Redesigning a minibinder against phosphoglycerate mutase

The target was phosphoglycerate mutase from Acetobacteraceae.

Target sequence: MQSFPVLLVRHAPVLLPDGICYGRQDVALRPGWEKIVSGLSVLAKGTVCRVLYSSPARRCREMAQRLAQATGMELRVDQRLSELDFGQWEGLRWQDIERQHLDEWAKDPSGFAPPEGESGLALCHRITDFWHDMYHKGEAACVLSHGGPLRILSALAAGEKPELLAPSIPQGFARLFMVEQTT

Starting binder sequence: MKSEAERGREFVEENYEKIDFSKVYPVYFPEEDVYLIVKPVKENGKPYLEVVIAKNEEELEELYEKLKKR

A model of the two together, with the target as the first chain:
Amino acid sequence: MQSFPVLLVRHAPVLLPDGICYGRQDVALRPGWEKIVSGLSVLAKGTVCRVLYSSPARRCREMAQRLAQATGMELRVDQRLSELDFGQWEGLRWQDIERQHLDEWAKDPSGFAPPEGESGLALCHRITDFWHDMYHKGEAACVLSHGGPLRILSALAAGEKPELLAPSIPQGFARLFMVEQTT
Amino acid sequence: MKSEAERGREFVEENYEKIDFSKVYPVYFPEEDVYLIVKPVKENGKPYLEVVIAKNEEELEELYEKLKKR
């Protein structure tokens, strides 16, 4: 039995008005995100992370490219790390989404999918698949992604069952786990 | 202030199991001009470190006080 560090990172705050739903839609990072990358660089070096996994979203890739340059980590962009596809909800204010759909989502976050979007179960499957691939490699790793994926990854890193209703890690925050690898 | 920062750094660099889970560790890296707050968390699963990057000393103090209360 051995352990390796996993540093889970949610992208820095984005440049959008409060209350806008977004997932796959590209949004820009709020100015000042470079300082967050500087802090992450110190943290990644201190834990000797060798690989940086990133969501393909621009808000993650921009941070990841700068972080990889600062640390020398091998950057691997992985589409499984994308945020939930909110489908027809993308770009709407949360207050403008049909109440019936929001109520259905609240009742069944695993099974409900926004129109033309992705269910929580589908998200959980692709993130769990990513986790198993990374876990088997056992490399010290940094993972840069979004609220939905990181909620699932945090539970897996802690050895717990993922829960889709759990609070999300705040934007610009990181969590460092020492993950135990069994045979 | 610096002694608490040193404990946070020690946790990140040396030994995860020796950390005091009742404390919050502000850390300053002078060469990089980087402010971190490290909060050890031990709840239902395996423990982890929650890390927040502050933009400056003022934000560091604000975040430190918030995180101490949790």

All structures and outcomes here were model predictions, and none was tested experimentally.

With E32->Q on the binder, predicted affinity about matched that of the start, which remained the working design. The loop glutamate had rested against target V42. Glutamine kept that contact and reached target S38 as the pose shifted, so the charge seemed dispensable here.

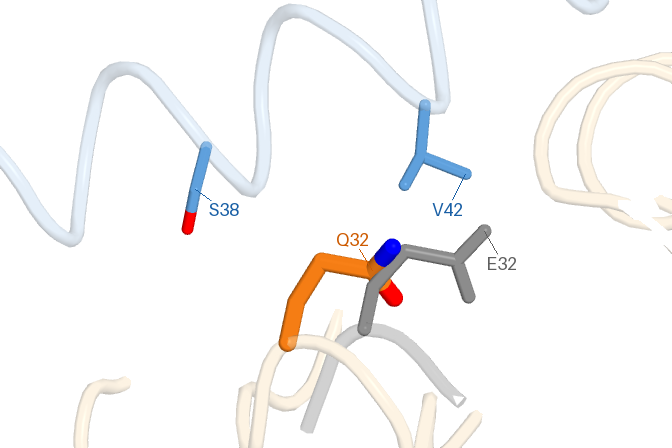
E32->Q beside target S38 and V42, with the old side chain gray, the new one orange and target residues blue. Each close-up shows one of several predicted models, with close polar atoms joined by dashes; the text counts only contacts that most of the models share.

Per the model, L67->I with K68->A probably left recognition of the target intact, and neither was kept. Both positions lay in the binder's second helix and made no lasting target contact before or after.

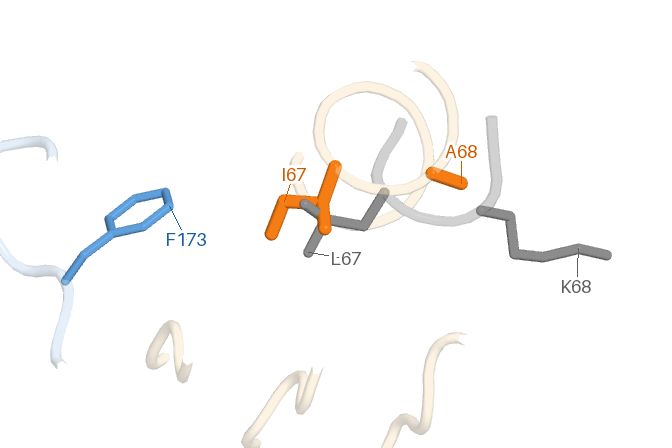
L67->I and K68->A, with target F173.

Given D33->Q, L49->V, V52->F and K55->Y, the binder was expected to bind far worse. Binder D33 had formed a salt bridge with target K35, while L49 and V52, on the third strand, had touched target L176 and F173 respectively. The variant could not be placed reliably, so lost charge pairing and poor fit were only possible causes.

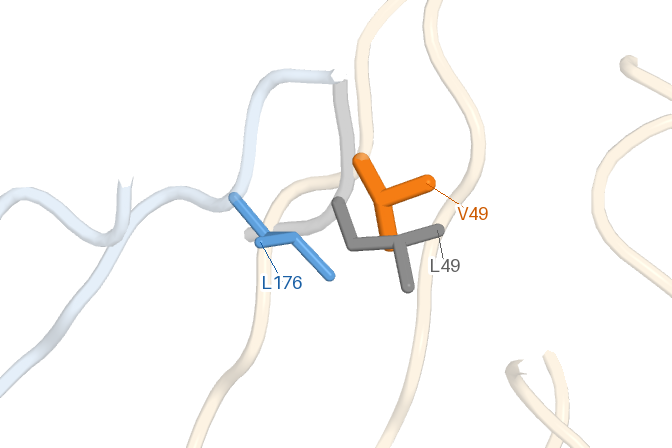
L49->V, with target L176.

After N44->Y, V51->W, V52->I and K55->W, the complex was predicted to form far less readily. Binder V51 had nestled against target L43 while its backbone hydrogen-bonded to that of target A174. Tryptophan may have been too bulky there, but with several swaps and no trustworthy structure, the cause stayed open.

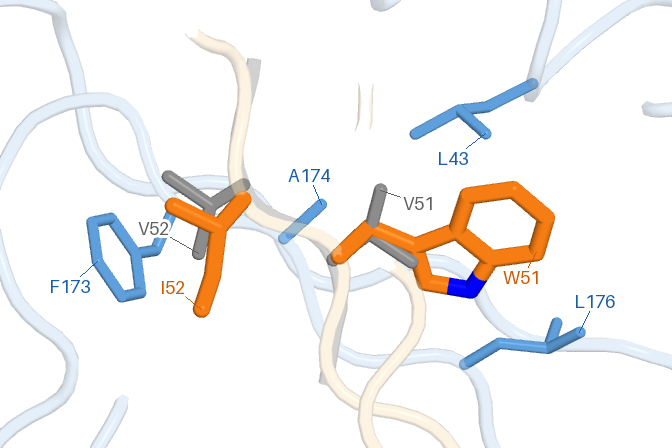
V51->W and V52->I, with target L43, F173, A174 and L176.

The combination of E32->Q and V51->I was neutral for predicted binding and was set aside. Q32 still met target V42. I51 preserved the contact with target L43 and the backbone bond to A174, and now also leaned on A174, suggesting room for an extra carbon.

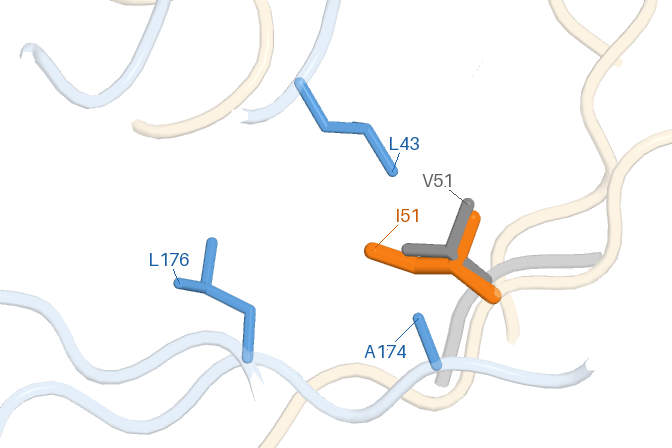
V51->I, with target L43, A174 and L176.

With A54->E, computed affinity fell far below that of the working design. This third-strand alanine had only grazed target K35, and glutamate found no steady partner. Binder V34 moved from target S38 and G39 to K35, which binder K55 also pressed against. These shifts did not readily explain so large a loss.

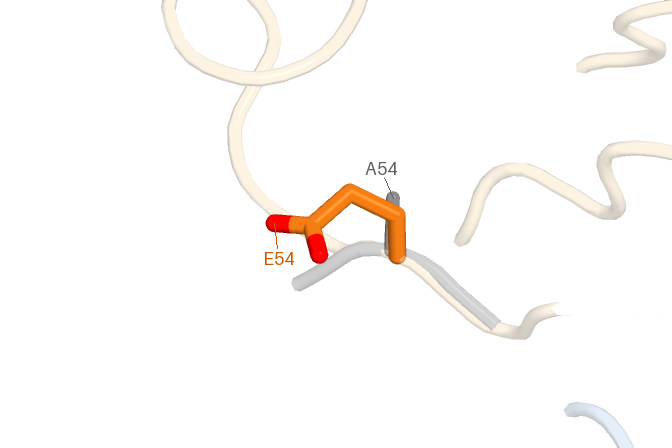
A54->E, with no target residue near enough to draw.

According to the model, K46->L with I53->F probably left recognition unchanged, so the working design stood. L46 kept the backbone bond to target A158 and traded a salt bridge with target E180 for simple packing. F53 retained isoleucine's contacts with target I36, G39 and L40 and added L43 and A174. That largely nonpolar patch apparently accommodated a ring.

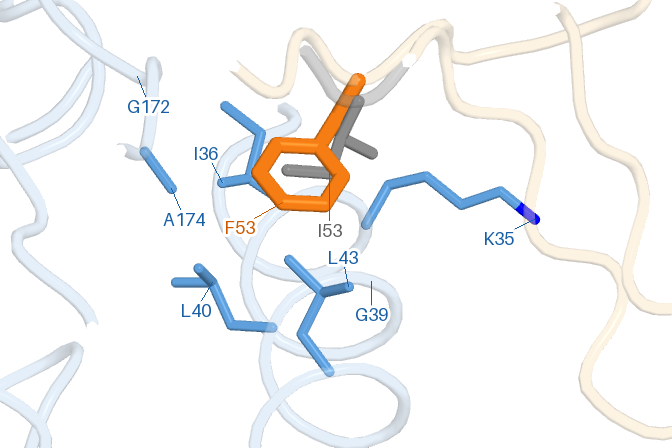
I53->F, with target I36, G39, L40, L43 and A174.

A binder given E32->A, K46->H, I53->E and K55->Q was predicted to bind far worse, and no dependable pose emerged. Burying a charge where I53 had met target I36, G39 and L40 would be costly because glutamate must shed its water, although the other swaps could have contributed.

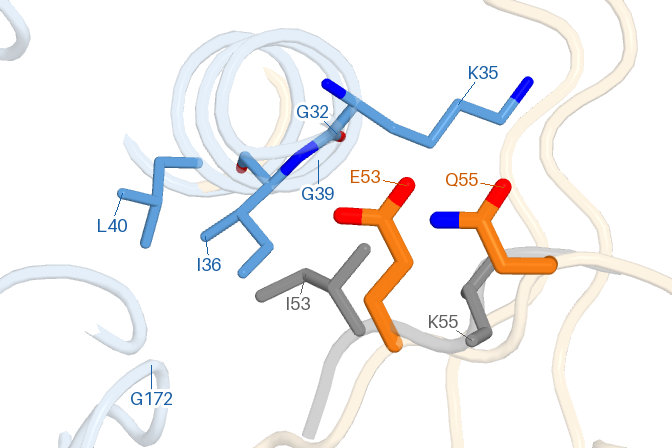
I53->E and K55->Q laid onto the earlier design's pose, with target K35, I36, G39 and L40.

With K46->Y and E50->I, the modelled complex formed about as readily, and the pair was dropped. Y46 exchanged lysine's backbone pairing and salt bridge for hydrogen bonds to the backbone of target A157 and M178, and lay against A157, A158 and F177. I50 gave up the salt bridge to target R175 and most contact with F173, and binder G45 lost its bond to target E160. Gains and losses may have cancelled.

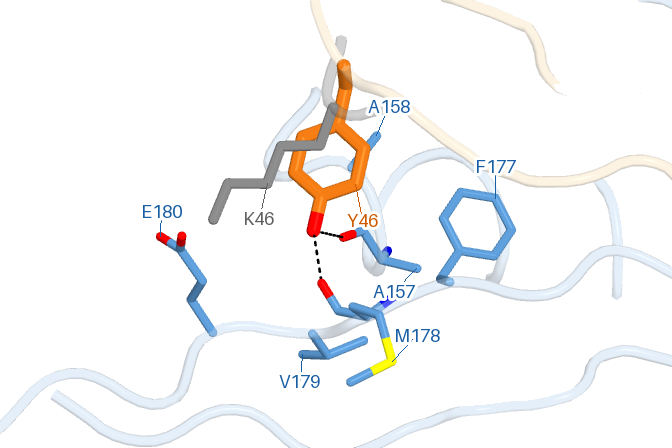
K46->Y, with target A157, A158, F177, M178 and E180.

Together, Y48->F, V51->I, K55->A and L67->I helped predicted binding and entered the working design. F48 still lay against target R175 and F177, and I51 against target L43. As the pose shifted, binder A55 and V34 settled on target K35, with V34 leaving S38 and G39. The second helix also engaged, I67 meeting target F173 and binder K66 meeting P170 and F173. No single swap could be credited, and V51->I and L67->I had each appeared in neutral pairs.

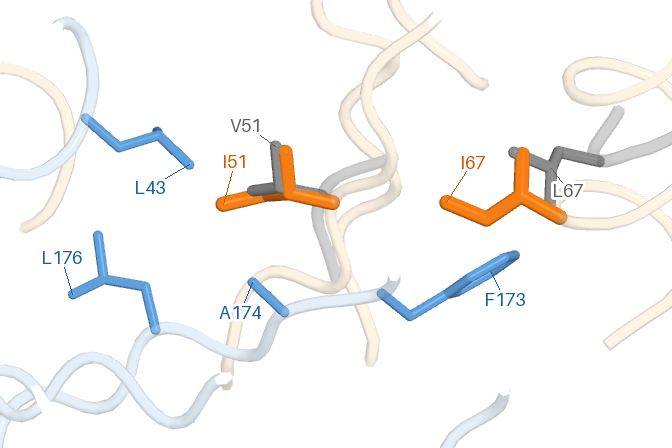
V51->I and L67->I, with target L43, F173, A174 and L176.

For Y16->F with E43->R, predicted affinity roughly matched the working design's, and neither was adopted. Without its hydroxyl, binder residue 16 lost a hydrogen bond to the backbone of target L176, but packed against L176 and M178. Residue 43, formerly brushing target E160, now put a positive charge near target R175. A new bond from binder N44 to target A158 may have compensated.

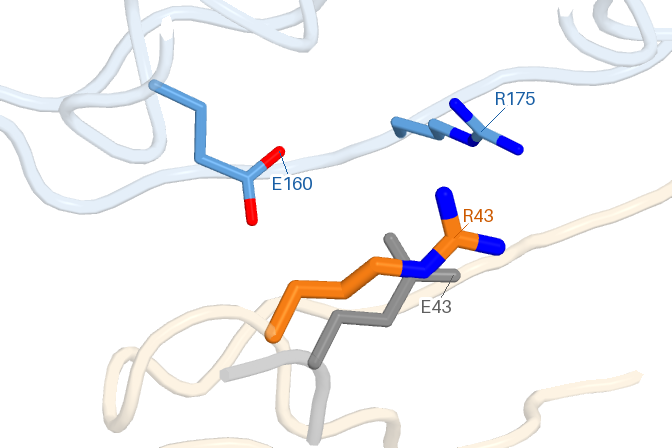
E43->R, with target E160 and R175.

Per the model, R7->L with V34->L probably enhanced recognition, and both were carried forward. On the second strand, the longer L34 covered target S38 and G39 as well as valine's partner, K35. Position 7 made no steady contact either way, yet nearby binder F11 gained target F177 and M178, and binder E14 hydrogen-bonded to target S3. Either swap could have been responsible.

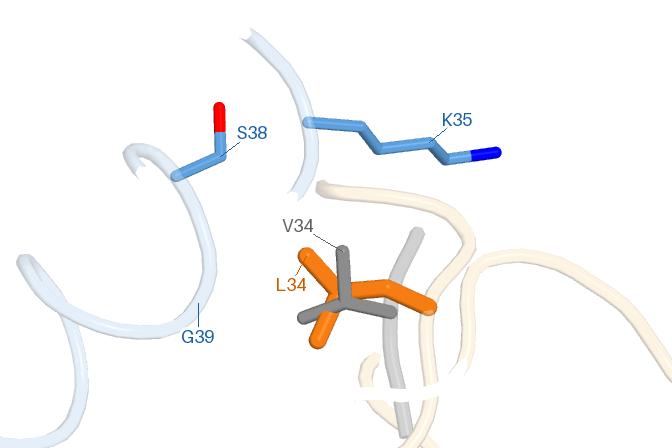
V34->L, with target K35, S38 and G39.

Given L34->F and V52->I, the binder was expected to bind far worse. F34 lost target S38, and I52 only skimmed target F173, where valine had sat firmly. Binder D33 also lost its salt bridge and hydrogen bond to target K35. The larger side chains may have disturbed a close fit, though neither was tried alone.

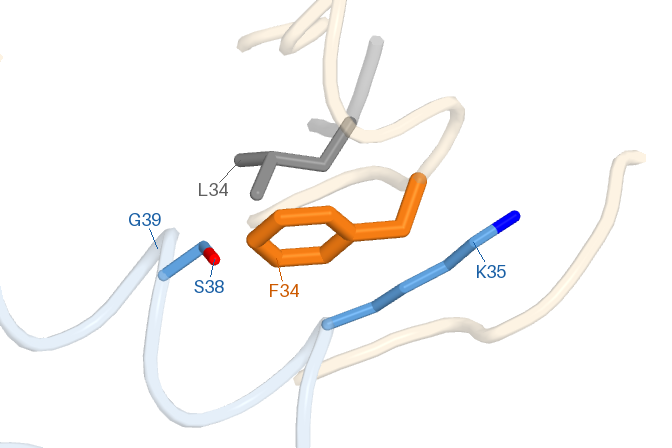
L34->F, with target K35, S38 and G39.

After V12->I, E17->S, V52->A and A55->K, the complex was predicted to form less readily. Binder residues 52 and 55 kept their respective partners, target F173 and K35, and residue 17 had none. On the first helix, however, residue 12 left target M178, and F11 left target L176, F177 and M178. That loss plausibly outweighed new polar bonds from binder G45 and K46.

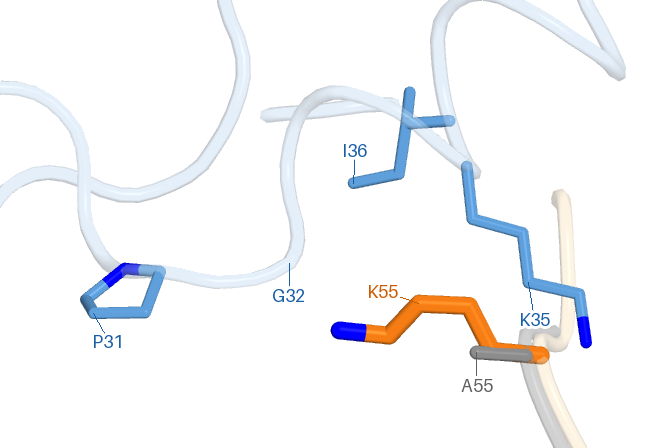
A55->K, with target P31, G32, K35 and I36.

The E32->Q swap, tried on the current working design, hurt predicted binding. This time glutamine lost target V42 and barely reached K35. Binder E4 gained target S41, V42 and K45, while F11 again left its nonpolar patch. A once-neutral swap had become harmful, apparently because its surroundings had changed.

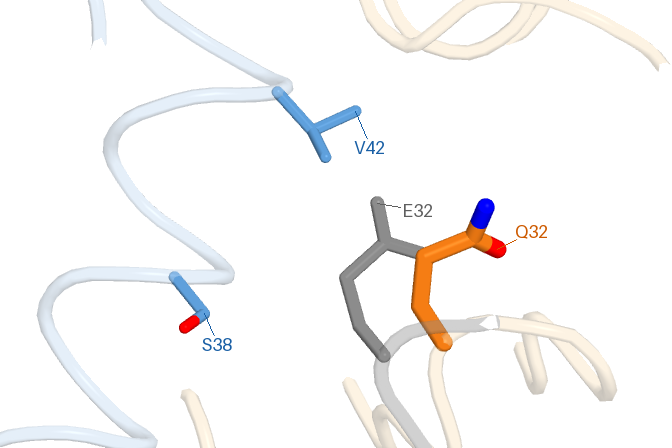
E32->Q, with target S38 and V42.

With F29->Q, computed affinity increased, and the swap joined the working design. The first-strand phenylalanine had rested on target V42, which glutamine hardly touched. Binder L36 now reached V42 and binder E32 gained target S38, so removing the ring may have let its neighbours settle closer.

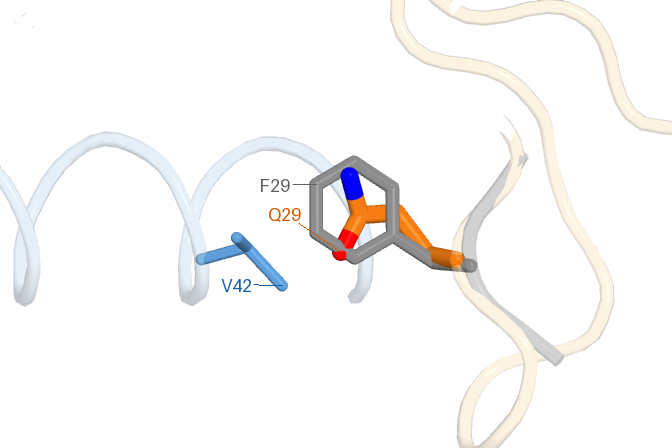
F29->Q, with target V42.

By the model's estimate, D33->E, L49->M, I51->Y and R70->L probably impaired recognition severely, leaving no credible pose. Binder L49 and I51 had paired with the backbone of target L176 and A174, D33 had bonded to target K35, and R70 had touched target P170 and F173. As with tryptophan earlier, a ring at position 51 was a suspect but was never isolated.

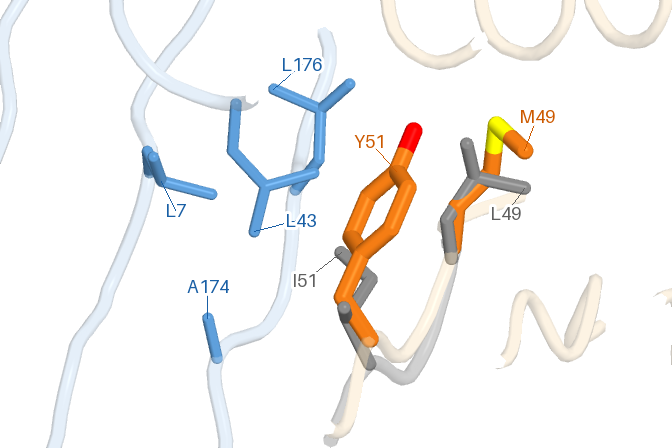
I51->Y and L49->M, with target L7, L43, A174 and L176.

After F11->I, the modelled complex formed less readily. The binder's phenylalanine had spanned target L176, F177 and M178, whereas isoleucine reached only M178. The smaller, branched side chain seemed unable to cover this broad surface.

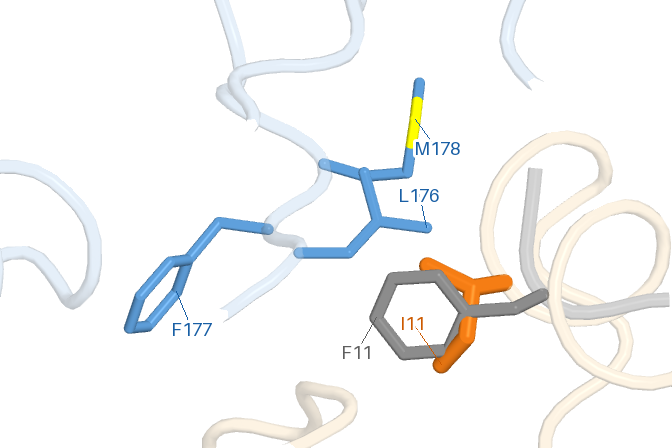
F11->I, with target L176, F177 and M178.

The best design carried R7->L, F29->Q, V34->L, Y48->F, V51->I, K55->A and L67->I, and was predicted to bind far better than the start.

Final binder sequence: MKSEAELGREFVEENYEKIDFSKVYPVYQPEEDLYLIVKPVKENGKPFLEIVIAANEEELEELYEKIKKR

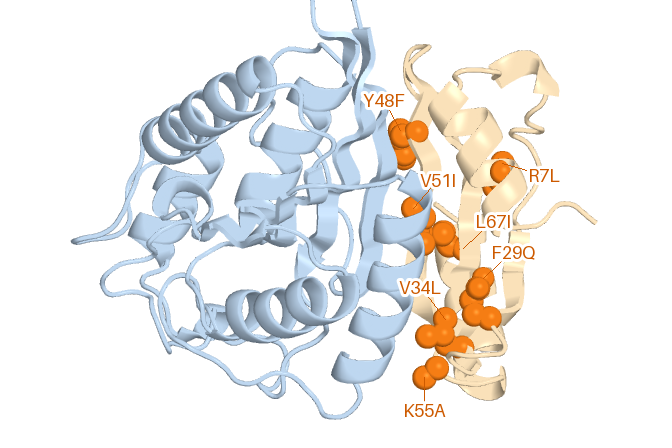
The final complex, with the target pale blue, the binder pale orange and side chains that differ from the start as orange spheres.

Overall, the predictions favored a binder strand paired with the backbone of target A174 and L176, carrying moderately sized nonpolar side chains at positions 49, 51 and 52. Binder position 53 suited isoleucine, or apparently phenylalanine, against target I36, G39 and L40. Around that core, they favored phenylalanine at 11 across target L176 to M178, leucine at 34 against target S38 and G39, and aspartate at 33 paired with target K35. They also favored glutamine over phenylalanine at 29, glutamate at 32 in the later design, and a second helix touching target P170 and F173.

The clearest things to avoid were glutamate at binder position 54 and isoleucine at 11, each tried alone. Aromatic rings at 34 or 51 and a charge at 53 also looked unfavorable, though that evidence came only from combined swaps.